# Fitting a nanobody to a charged helical surface

How does a binder grip a surface where nonpolar side chains lie among charged ones? Covering the former releases water, but any polar group buried alongside them needs a new partner. This is the problem posed by a site of helices and loops on DNA topoisomerase (ATP-hydrolyzing) from an unclassified Rhodococcus.

Target sequence, possibly a single domain: MSESMTGHGERLRVLRALQLCLDNTVEVMSVVAQSTDDDSAVAALKVRFGFDDLQARAVLAMQIRRFSATENAQLKREIAELEAALK

Starting nanobody: QVQLVESGGGSVQAGGSLRLSCAASGYISRFAILGWFRQAPGKEREGVAALNTVRDKTYYADSVKGRFTVSLDNAKNTVYLQMNSLKPEDTALYYCAALRYYPSDPLSVDDYDYWGQGTQVTVSA

Predicted starting complex, target first:
Amino acid sequence: MSESMTGHGERLRVLRALQLCLDNTVEVMSVVAQSTDDDSAVAALKVRFGFDDLQARAVLAMQIRRFSATENAQLKREIAELEAALK
Amino acid sequence: QVQLVESGGGSVQAGGSLRLSCAASGYISRFAILGWFRQAPGKEREGVAALNTVRDKTYYADSVKGRFTVSLDNAKNTVYLQMNSLKPEDTALYYCAALRYYPSDPLSVDDYDYWGQGTQVTVSA
Repeated sequence: MSESMTGHGERLRVLRALQLCLDNTVEVMSVVAQSTDDDSAVAALKVRFGFDDLQARAVLAMQIRRFSATENAQLKREIAELEAALK
Repeated sequence: QVQLVESGGGSVQAGGSLRLSCAASGYISRFAILGWFRQAPGKEREGVAALNTVRDKTYYADSVKGRFTVSLDNAKNTVYLQMNSLKPEDTALYYCAALRYYPSDPLSVDDYDYWGQGTQVTVSA
């Protein structure tokens, strides 16, 4: 129970960061493109969007295919399911 | 285009409670931070509470800590401000505000780009 709830909470926070990026695509790409390496991109994402380290690294590692409409819809569904489970 | 619409204001006696709502006309998930501000007659608009939408981290002005709670319901596209133990000095026009990126000060009026038109809260002694 507690382990499942902990895992759901951490995953939810990560998915919310990904969702913010899908809803701010141009700004996210601009931040990453202006960065010189992975560590500086992570730092810039944390400053710009208020992410923690895990969230910023997940965003940087996100496959570009996640921006498709089908993937966006799936992300919203998964977030909704996790939010319902944590109530 | 984003519109923020506040509701839930009204008159209440000191010690009472109100819950304000702010509905967004679009995905509220596009905002990195959501804030509540207020402006009493003759005073400047000031930050009351704010919420980092992706980390559930909250920020409160010292004058409202322990009495006010900000929360978010993504499914309803709505941010809330629960106001308990209301005092006459809480009387003000309350505004919902939003920003797509993380500001240097979550409670600073100057950083927010998106604003509602406000809802009046009046607390009588």

The structures and binding effects here, however plausible, are computed rather than measured. Numbering runs sequentially along each chain, without an antibody scheme. Each mutant edits the baseline, the best binder so far, and its edits carry forward only if predicted binding improves.

## Arg55Gln and Tyr102Gln

In the binder's CDR2 loop, Arg55 lies against target Phe51 and Asp52. Its CDR3 Tyr102 covers target Phe49 and Gly50 and pairs backbones with Arg48. Changing both to glutamine neither helps nor hurts predicted binding.

Binder Gln55 hydrogen-bonds to the target's Gly50 backbone and Gln55. Position 102 keeps its contacts, suggesting that its ring is dispensable.

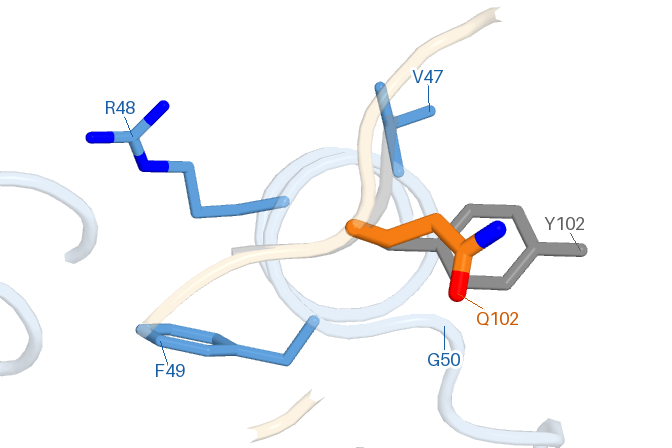
Tyr102Gln, with the old side chain gray, the new one orange, and target Arg48, Phe49 and Gly50 blue. Here and below, any dashes link polar atoms that lie close in one sampled model; the text counts only contacts that most of the models share.

## Val54Ile and Pro106Gly

Binder Val54 nestles among target Arg16, Ala17, Leu20 and Phe51, while CDR3's Pro106 has no steady partner. Relative to the baseline, predicted binding deteriorates with these edits.

Ile54 loses target Arg16 and Ala17. The larger side chain may fit poorly, or glycine may loosen CDR3.

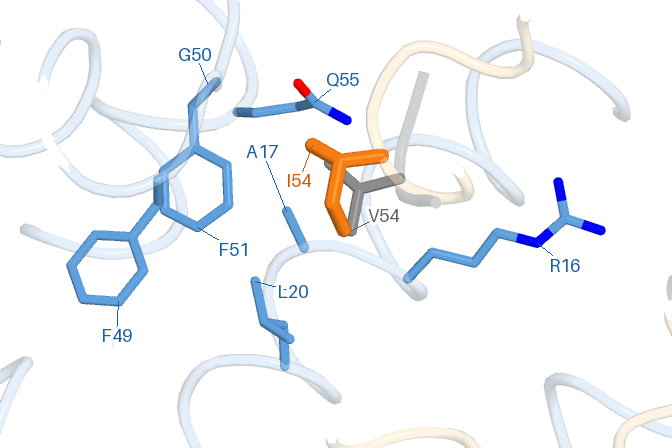
Val54Ile among target Arg16, Ala17, Leu20 and Phe51.

## Asp110Ser and Asp111Glu

Neither CDR3 aspartate steadily touches the target. The mutant keeps its predicted affinity. Serine and glutamate also find no partners, which probably explains the tolerance.

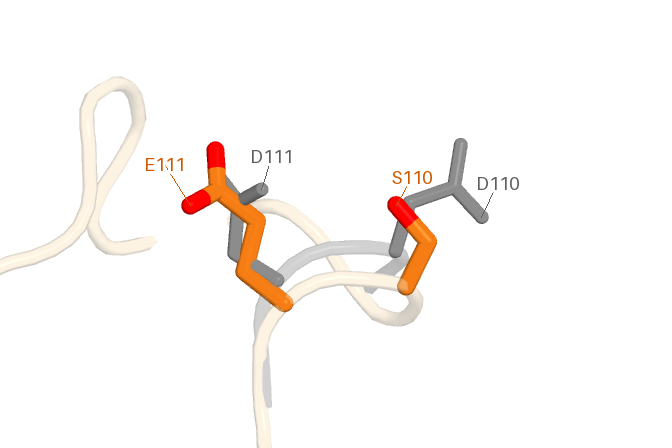
Asp110Ser and Asp111Glu, with no target residue near enough to draw.

## Tyr27Trp and Arg55Thr

CDR1's Tyr27 rests on target Lys76, and binder Arg55 on target Phe51 and Asp52. In this mutant, the binder's modelled hold is weaker.

Tryptophan meets target Asp23 instead, while threonine only grazes target Gly50 and Gln55, perhaps too short to replace arginine's packing.

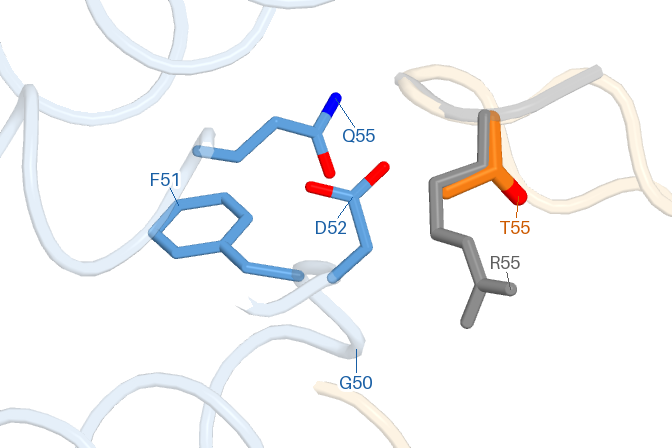
Arg55Thr beside target Gly50, Phe51, Asp52 and Gln55.

## Asp56Glu, Arg100Leu and Tyr102Phe

Binder Asp56 forms a salt bridge with target Arg16. In CDR3, Arg100 hydrogen-bonds to the target's Asp23 backbone and Asn24, and Tyr102 to its Arg48 backbone. For predicted binding, these edits are very harmful.

No reliable binding arrangement emerges. Leucine's inability to form side-chain hydrogen bonds is one possible cause.

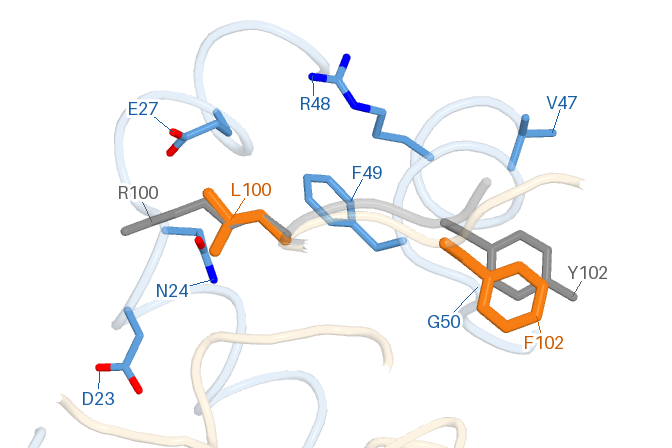
Tyr102Phe and Arg100Leu with target Asp23, Asn24, Arg48 and Phe49.

## Ala32Tyr and Arg100Trp

CDR1's Ala32 brushes target Leu20 and Phe49, while binder Arg100 bonds to target Asp23 and Asn24. Installing aromatics at both positions greatly hurts predicted binding.

The binder's placement becomes uncertain, so crowding and lost hydrogen bonds are only conjectures.

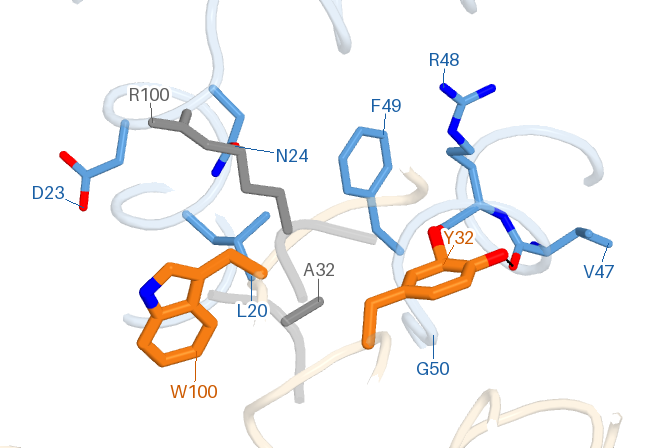
Arg100Trp and Ala32Tyr with target Leu20, Asp23, Asn24 and Phe49.

## Ala32Ile and Val54Trp

Binder Ala32 and Val54 both border target Leu20, with the valine also against target Phe51. Relative to the baseline, computed binding deteriorates sharply when both grow.

The new contacts cannot be trusted, but this patch plausibly lacks room for the added bulk.

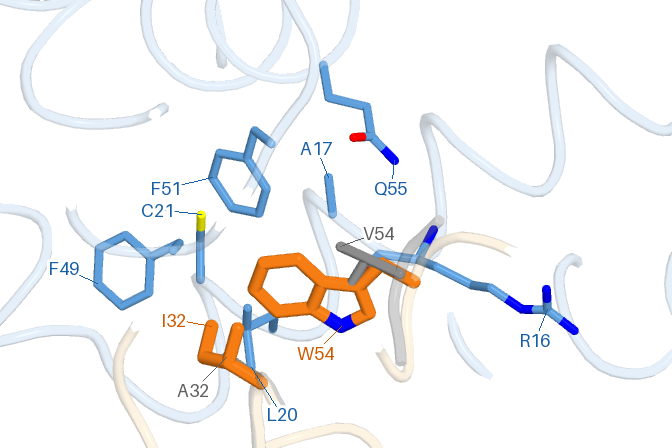
Val54Trp and Ala32Ile laid onto the baseline's pose, near target Leu20, Phe49 and Phe51.

## Leu99Lys and Tyr101Phe

In CDR3, Leu99 has no steady contact and Tyr101 leans on target Arg48. The mutant gains predicted affinity and becomes the baseline.

Phe101 fits against target Asn24, Glu27, Arg48 and Phe49, and binder Asp73 gains a salt bridge to target Lys87. Losing the hydroxyl may seat the ring better, although Lys99, still without a partner, could help indirectly.

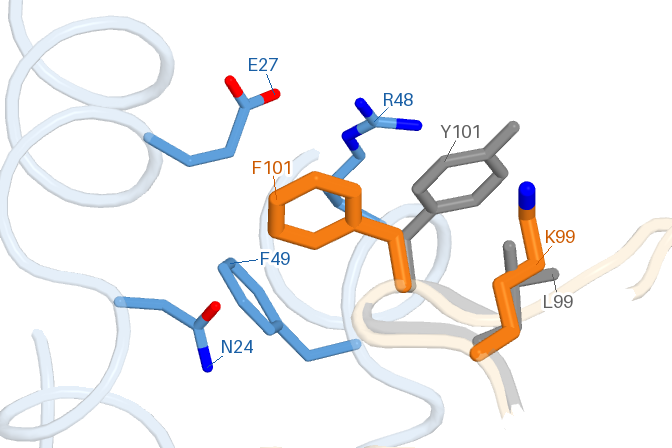
Tyr101Phe and Leu99Lys with target Asn24, Glu27, Arg48 and Phe49.

## Arg55Ser and Phe101Tyr

These edits shorten binder Arg55, which touches target Phe51 and Asp52, and restore the hydroxyl to the ring beside target Asn24. The binder's predicted hold is far weaker.

Serine merely skims target Arg13, and tyrosine loses target Asn24. Both packing losses may matter.

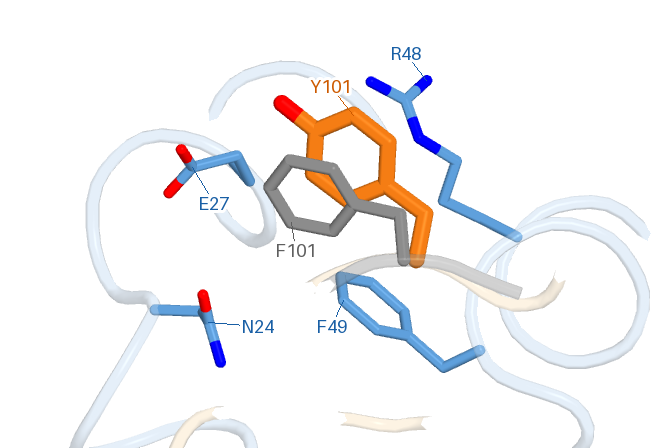
Phe101Tyr against target Asn24, Glu27, Arg48 and Phe49.

## Tyr27Gly and Arg55Asn

Binder Tyr27 contacts target Lys76, and binder Arg55 contacts target Phe51 and Asp52. For predicted binding, replacing them is beneficial, and both edits carry forward.

Asparagine hydrogen-bonds to the target's Gly50 backbone. Glycine has no steady contact, and framework links to target Glu83 and Lys87 disappear. A well-placed amide or a freer CDR1 may outweigh those losses.

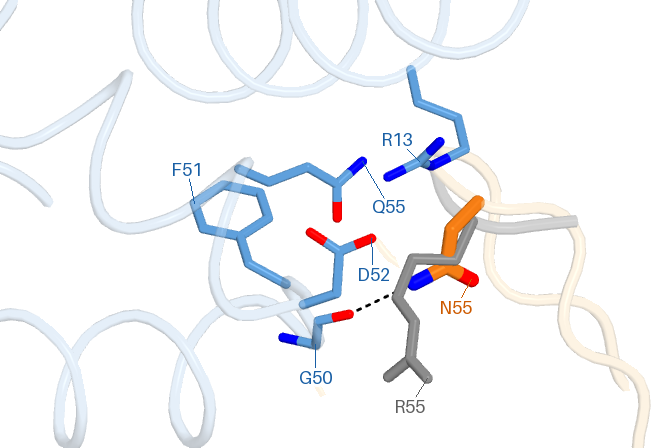
Arg55Asn near target Arg13, Gly50 and Gln55.

## Asp111Glu and Asp113Asn

These CDR3 aspartates lack lasting target contacts. Editing them neither helps nor hurts computed binding, presumably because their replacements also stay out of the interface.

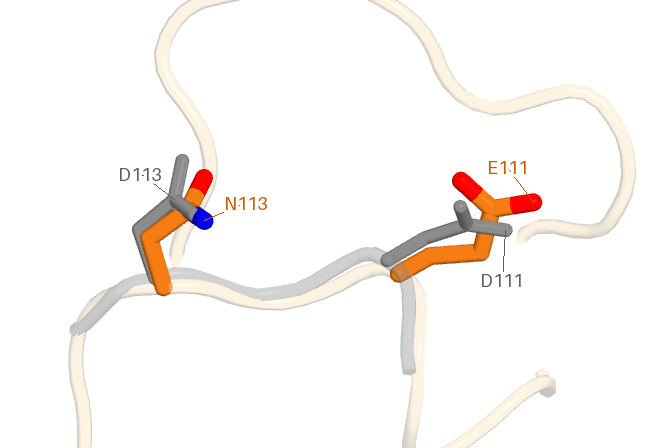
Asp111Glu and Asp113Asn, with no target residue in drawing range.

## Thr53Lys and Asn55Met

In CDR2, Thr53 lightly touches target Arg16 and Asn55 bonds to target Gly50. Against the baseline, this mutant's predicted binding deteriorates greatly.

Both new residues make only glancing contact, and binder Asn52 and Val54 lose their hydrogen bonds. Methionine cannot bond like an amide, and lysine near target Arg16 may further unsettle the loop.

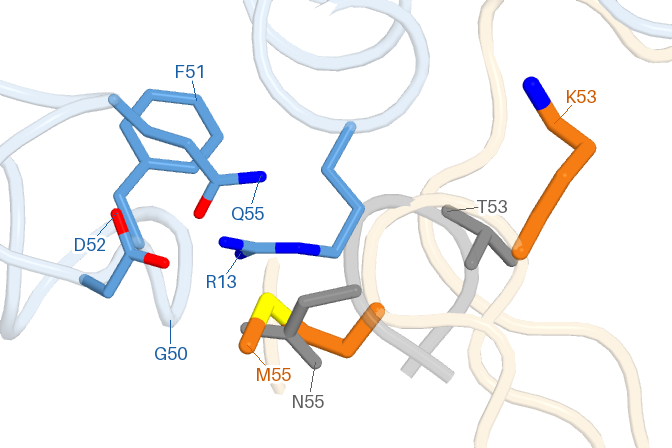
Asn55Met and Thr53Lys with target Arg13, Gly50 and Gln55.

## Ala32Lys and Phe101Trp

Binder Ala32 just reaches target Leu20 and Phe49, while binder Phe101 spans target Asn24, Glu27, Arg48 and Phe49. The mutant loses much of its predicted affinity.

No dependable complex emerges to explain why, though burying a charge and enlarging the ring could both be costly.

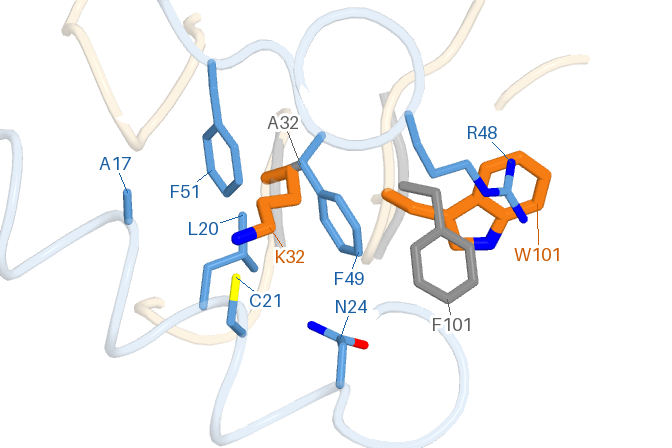
Phe101Trp and Ala32Lys laid onto the baseline's pose, near target Leu20, Asn24 and Phe49.

## Arg30Gln and Phe31Tyr

In CDR1, Arg30's backbone bonds to target Asn24, and Phe31 grazes target Leu20. In this mutant, the modelled hold is essentially unchanged.

Both contacts persist, probably because neither depends much on side-chain identity.

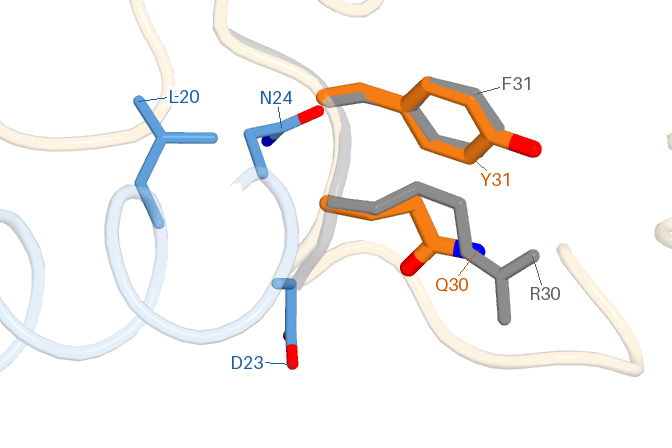
Arg30Gln and Phe31Tyr beside target Leu20, Asp23 and Asn24.

## Arg30Phe and Phe101Trp

Binder Arg30 and Phe101 both meet target Asn24, through backbone and ring respectively. For predicted binding, this pair of edits is very harmful.

Phe30 keeps the backbone bond and adds packing against target Asp23, but Trp101 loses target Asn24. The larger ring is the likelier culprit, though it is never tested alone.

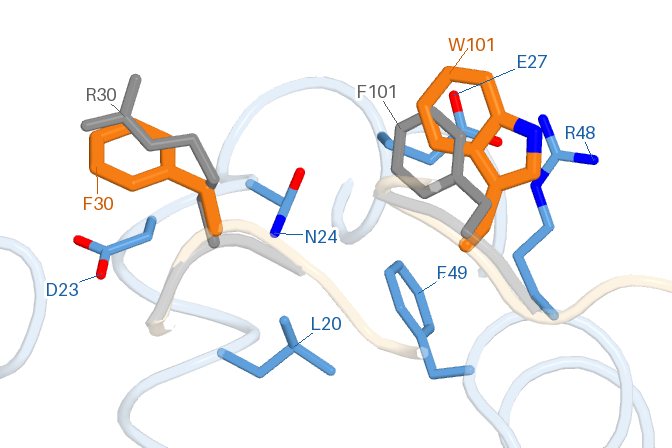
Phe101Trp and Arg30Phe with target Asp23, Asn24, Glu27 and Phe49.

## Phe101Gly and Tyr102Val

These neighboring CDR3 residues both engage target Arg48 and Phe49. Removing their rings severely hurts predicted binding.

Valine preserves tyrosine's contacts, whereas glycine scarcely reaches the target, suggesting that the missing phenylalanine matters more.

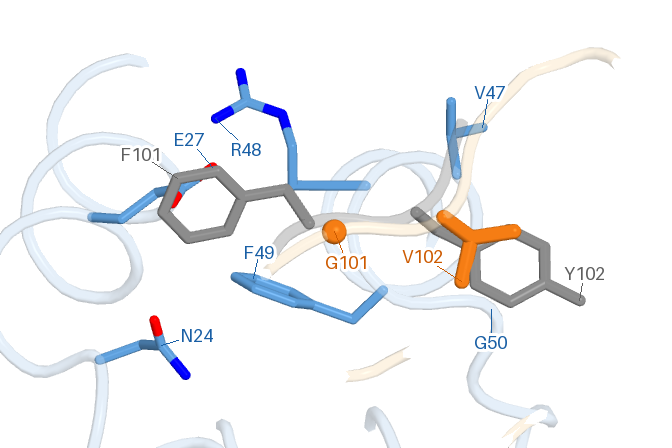
Tyr102Val and Phe101Gly with target Asn24, Arg48, Phe49 and Gly50.

## Asp56Pro, Asp110Ser and Asp111Glu

Of these binder aspartates, only Asp56 has a steady partner, target Arg16. Relative to the baseline, predicted binding improves, and all three edits are kept.

Proline gives up the salt bridge and only brushes target Arg13, while binder Val54 loses target Ala17 and Leu20. In exchange, binder Asn55 adds hydrogen bonds to target Arg13 and Gln55, and binder Ala32 settles against target Phe49. Since the CDR3 pair makes little difference on the starting design, proline probably contributes by reshaping CDR2.

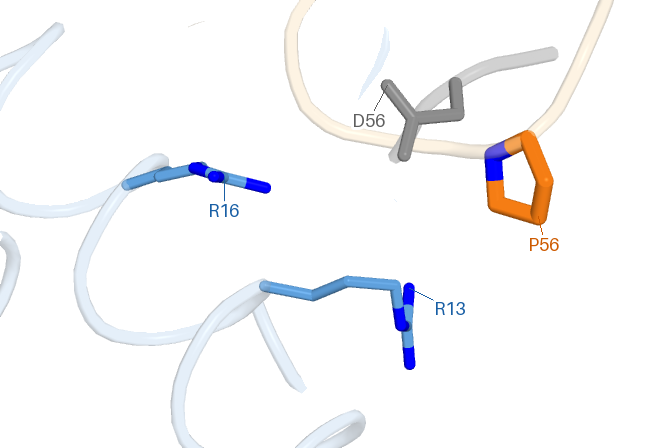
Asp56Pro near target Arg13 and Arg16.

## Ser29Arg and Asn55Thr

CDR1's Ser29 hydrogen-bonds to target Asp23, and binder Asn55 to target Arg13, Gly50 and Gln55. The mutant suffers a large loss of predicted affinity.

Arginine reaches target Gln19 and forms a salt bridge with target Glu83, but approaches the like charge of target Arg16. Threonine offers only a backbone bond to target Arg13. Repulsion and lost hydrogen bonds may both contribute.

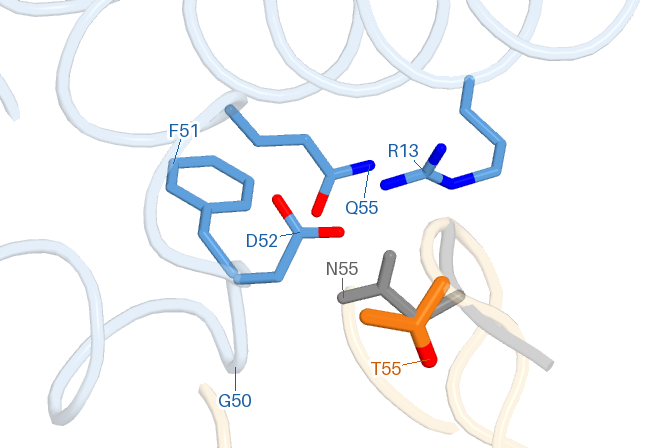
Asn55Thr beside target Arg13, Gly50 and Gln55.

## The resulting design

The best design combines Tyr27Gly, Arg55Asn, Asp56Pro, Leu99Lys, Tyr101Phe, Asp110Ser and Asp111Glu. It is predicted to bind far better than the start, with a confidently modelled interface.

Final sequence: QVQLVESGGGSVQAGGSLRLSCAASGGISRFAILGWFRQAPGKEREGVAALNTVNPKTYYADSVKGRFTVSLDNAKNTVYLQMNSLKPEDTALYYCAAKRFYPSDPLSVSEYDYWGQGTQVTVSA

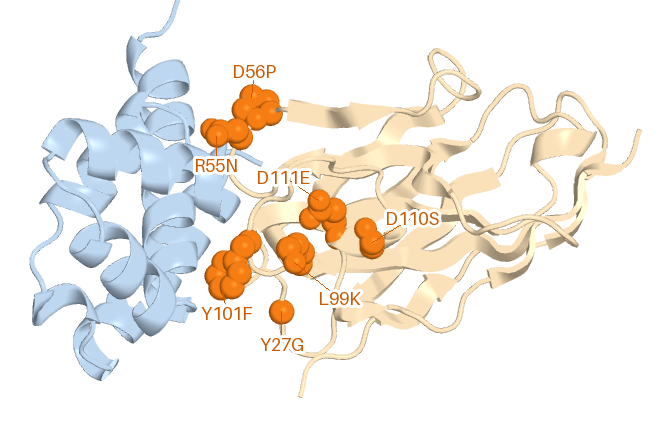
The final complex, with the target pale blue, the binder pale orange and altered side chains as orange spheres.

## What this target wants

The predictions favor phenylalanine at binder position 101, against target Asn24, Glu27, Arg48 and Phe49. In CDR2 they favor a compact valine at 54, a short amide at 55 that bonds to target Arg13, Gly50 and Gln55, and proline at 56. Binder Ser29, Asn52 and Arg100 supply further hydrogen bonds, and small Ala32 fits beside target Phe49. Binder positions 30 and 102 bond through their backbones and tolerate glutamine.

They disfavor extra bulk at binder positions 32 and 54, nonpolar residues at 100, serine, threonine or methionine at 55, arginine at 29, and glycine, tyrosine or tryptophan at 101. Because the edits come in groups, each single-position preference remains an inference.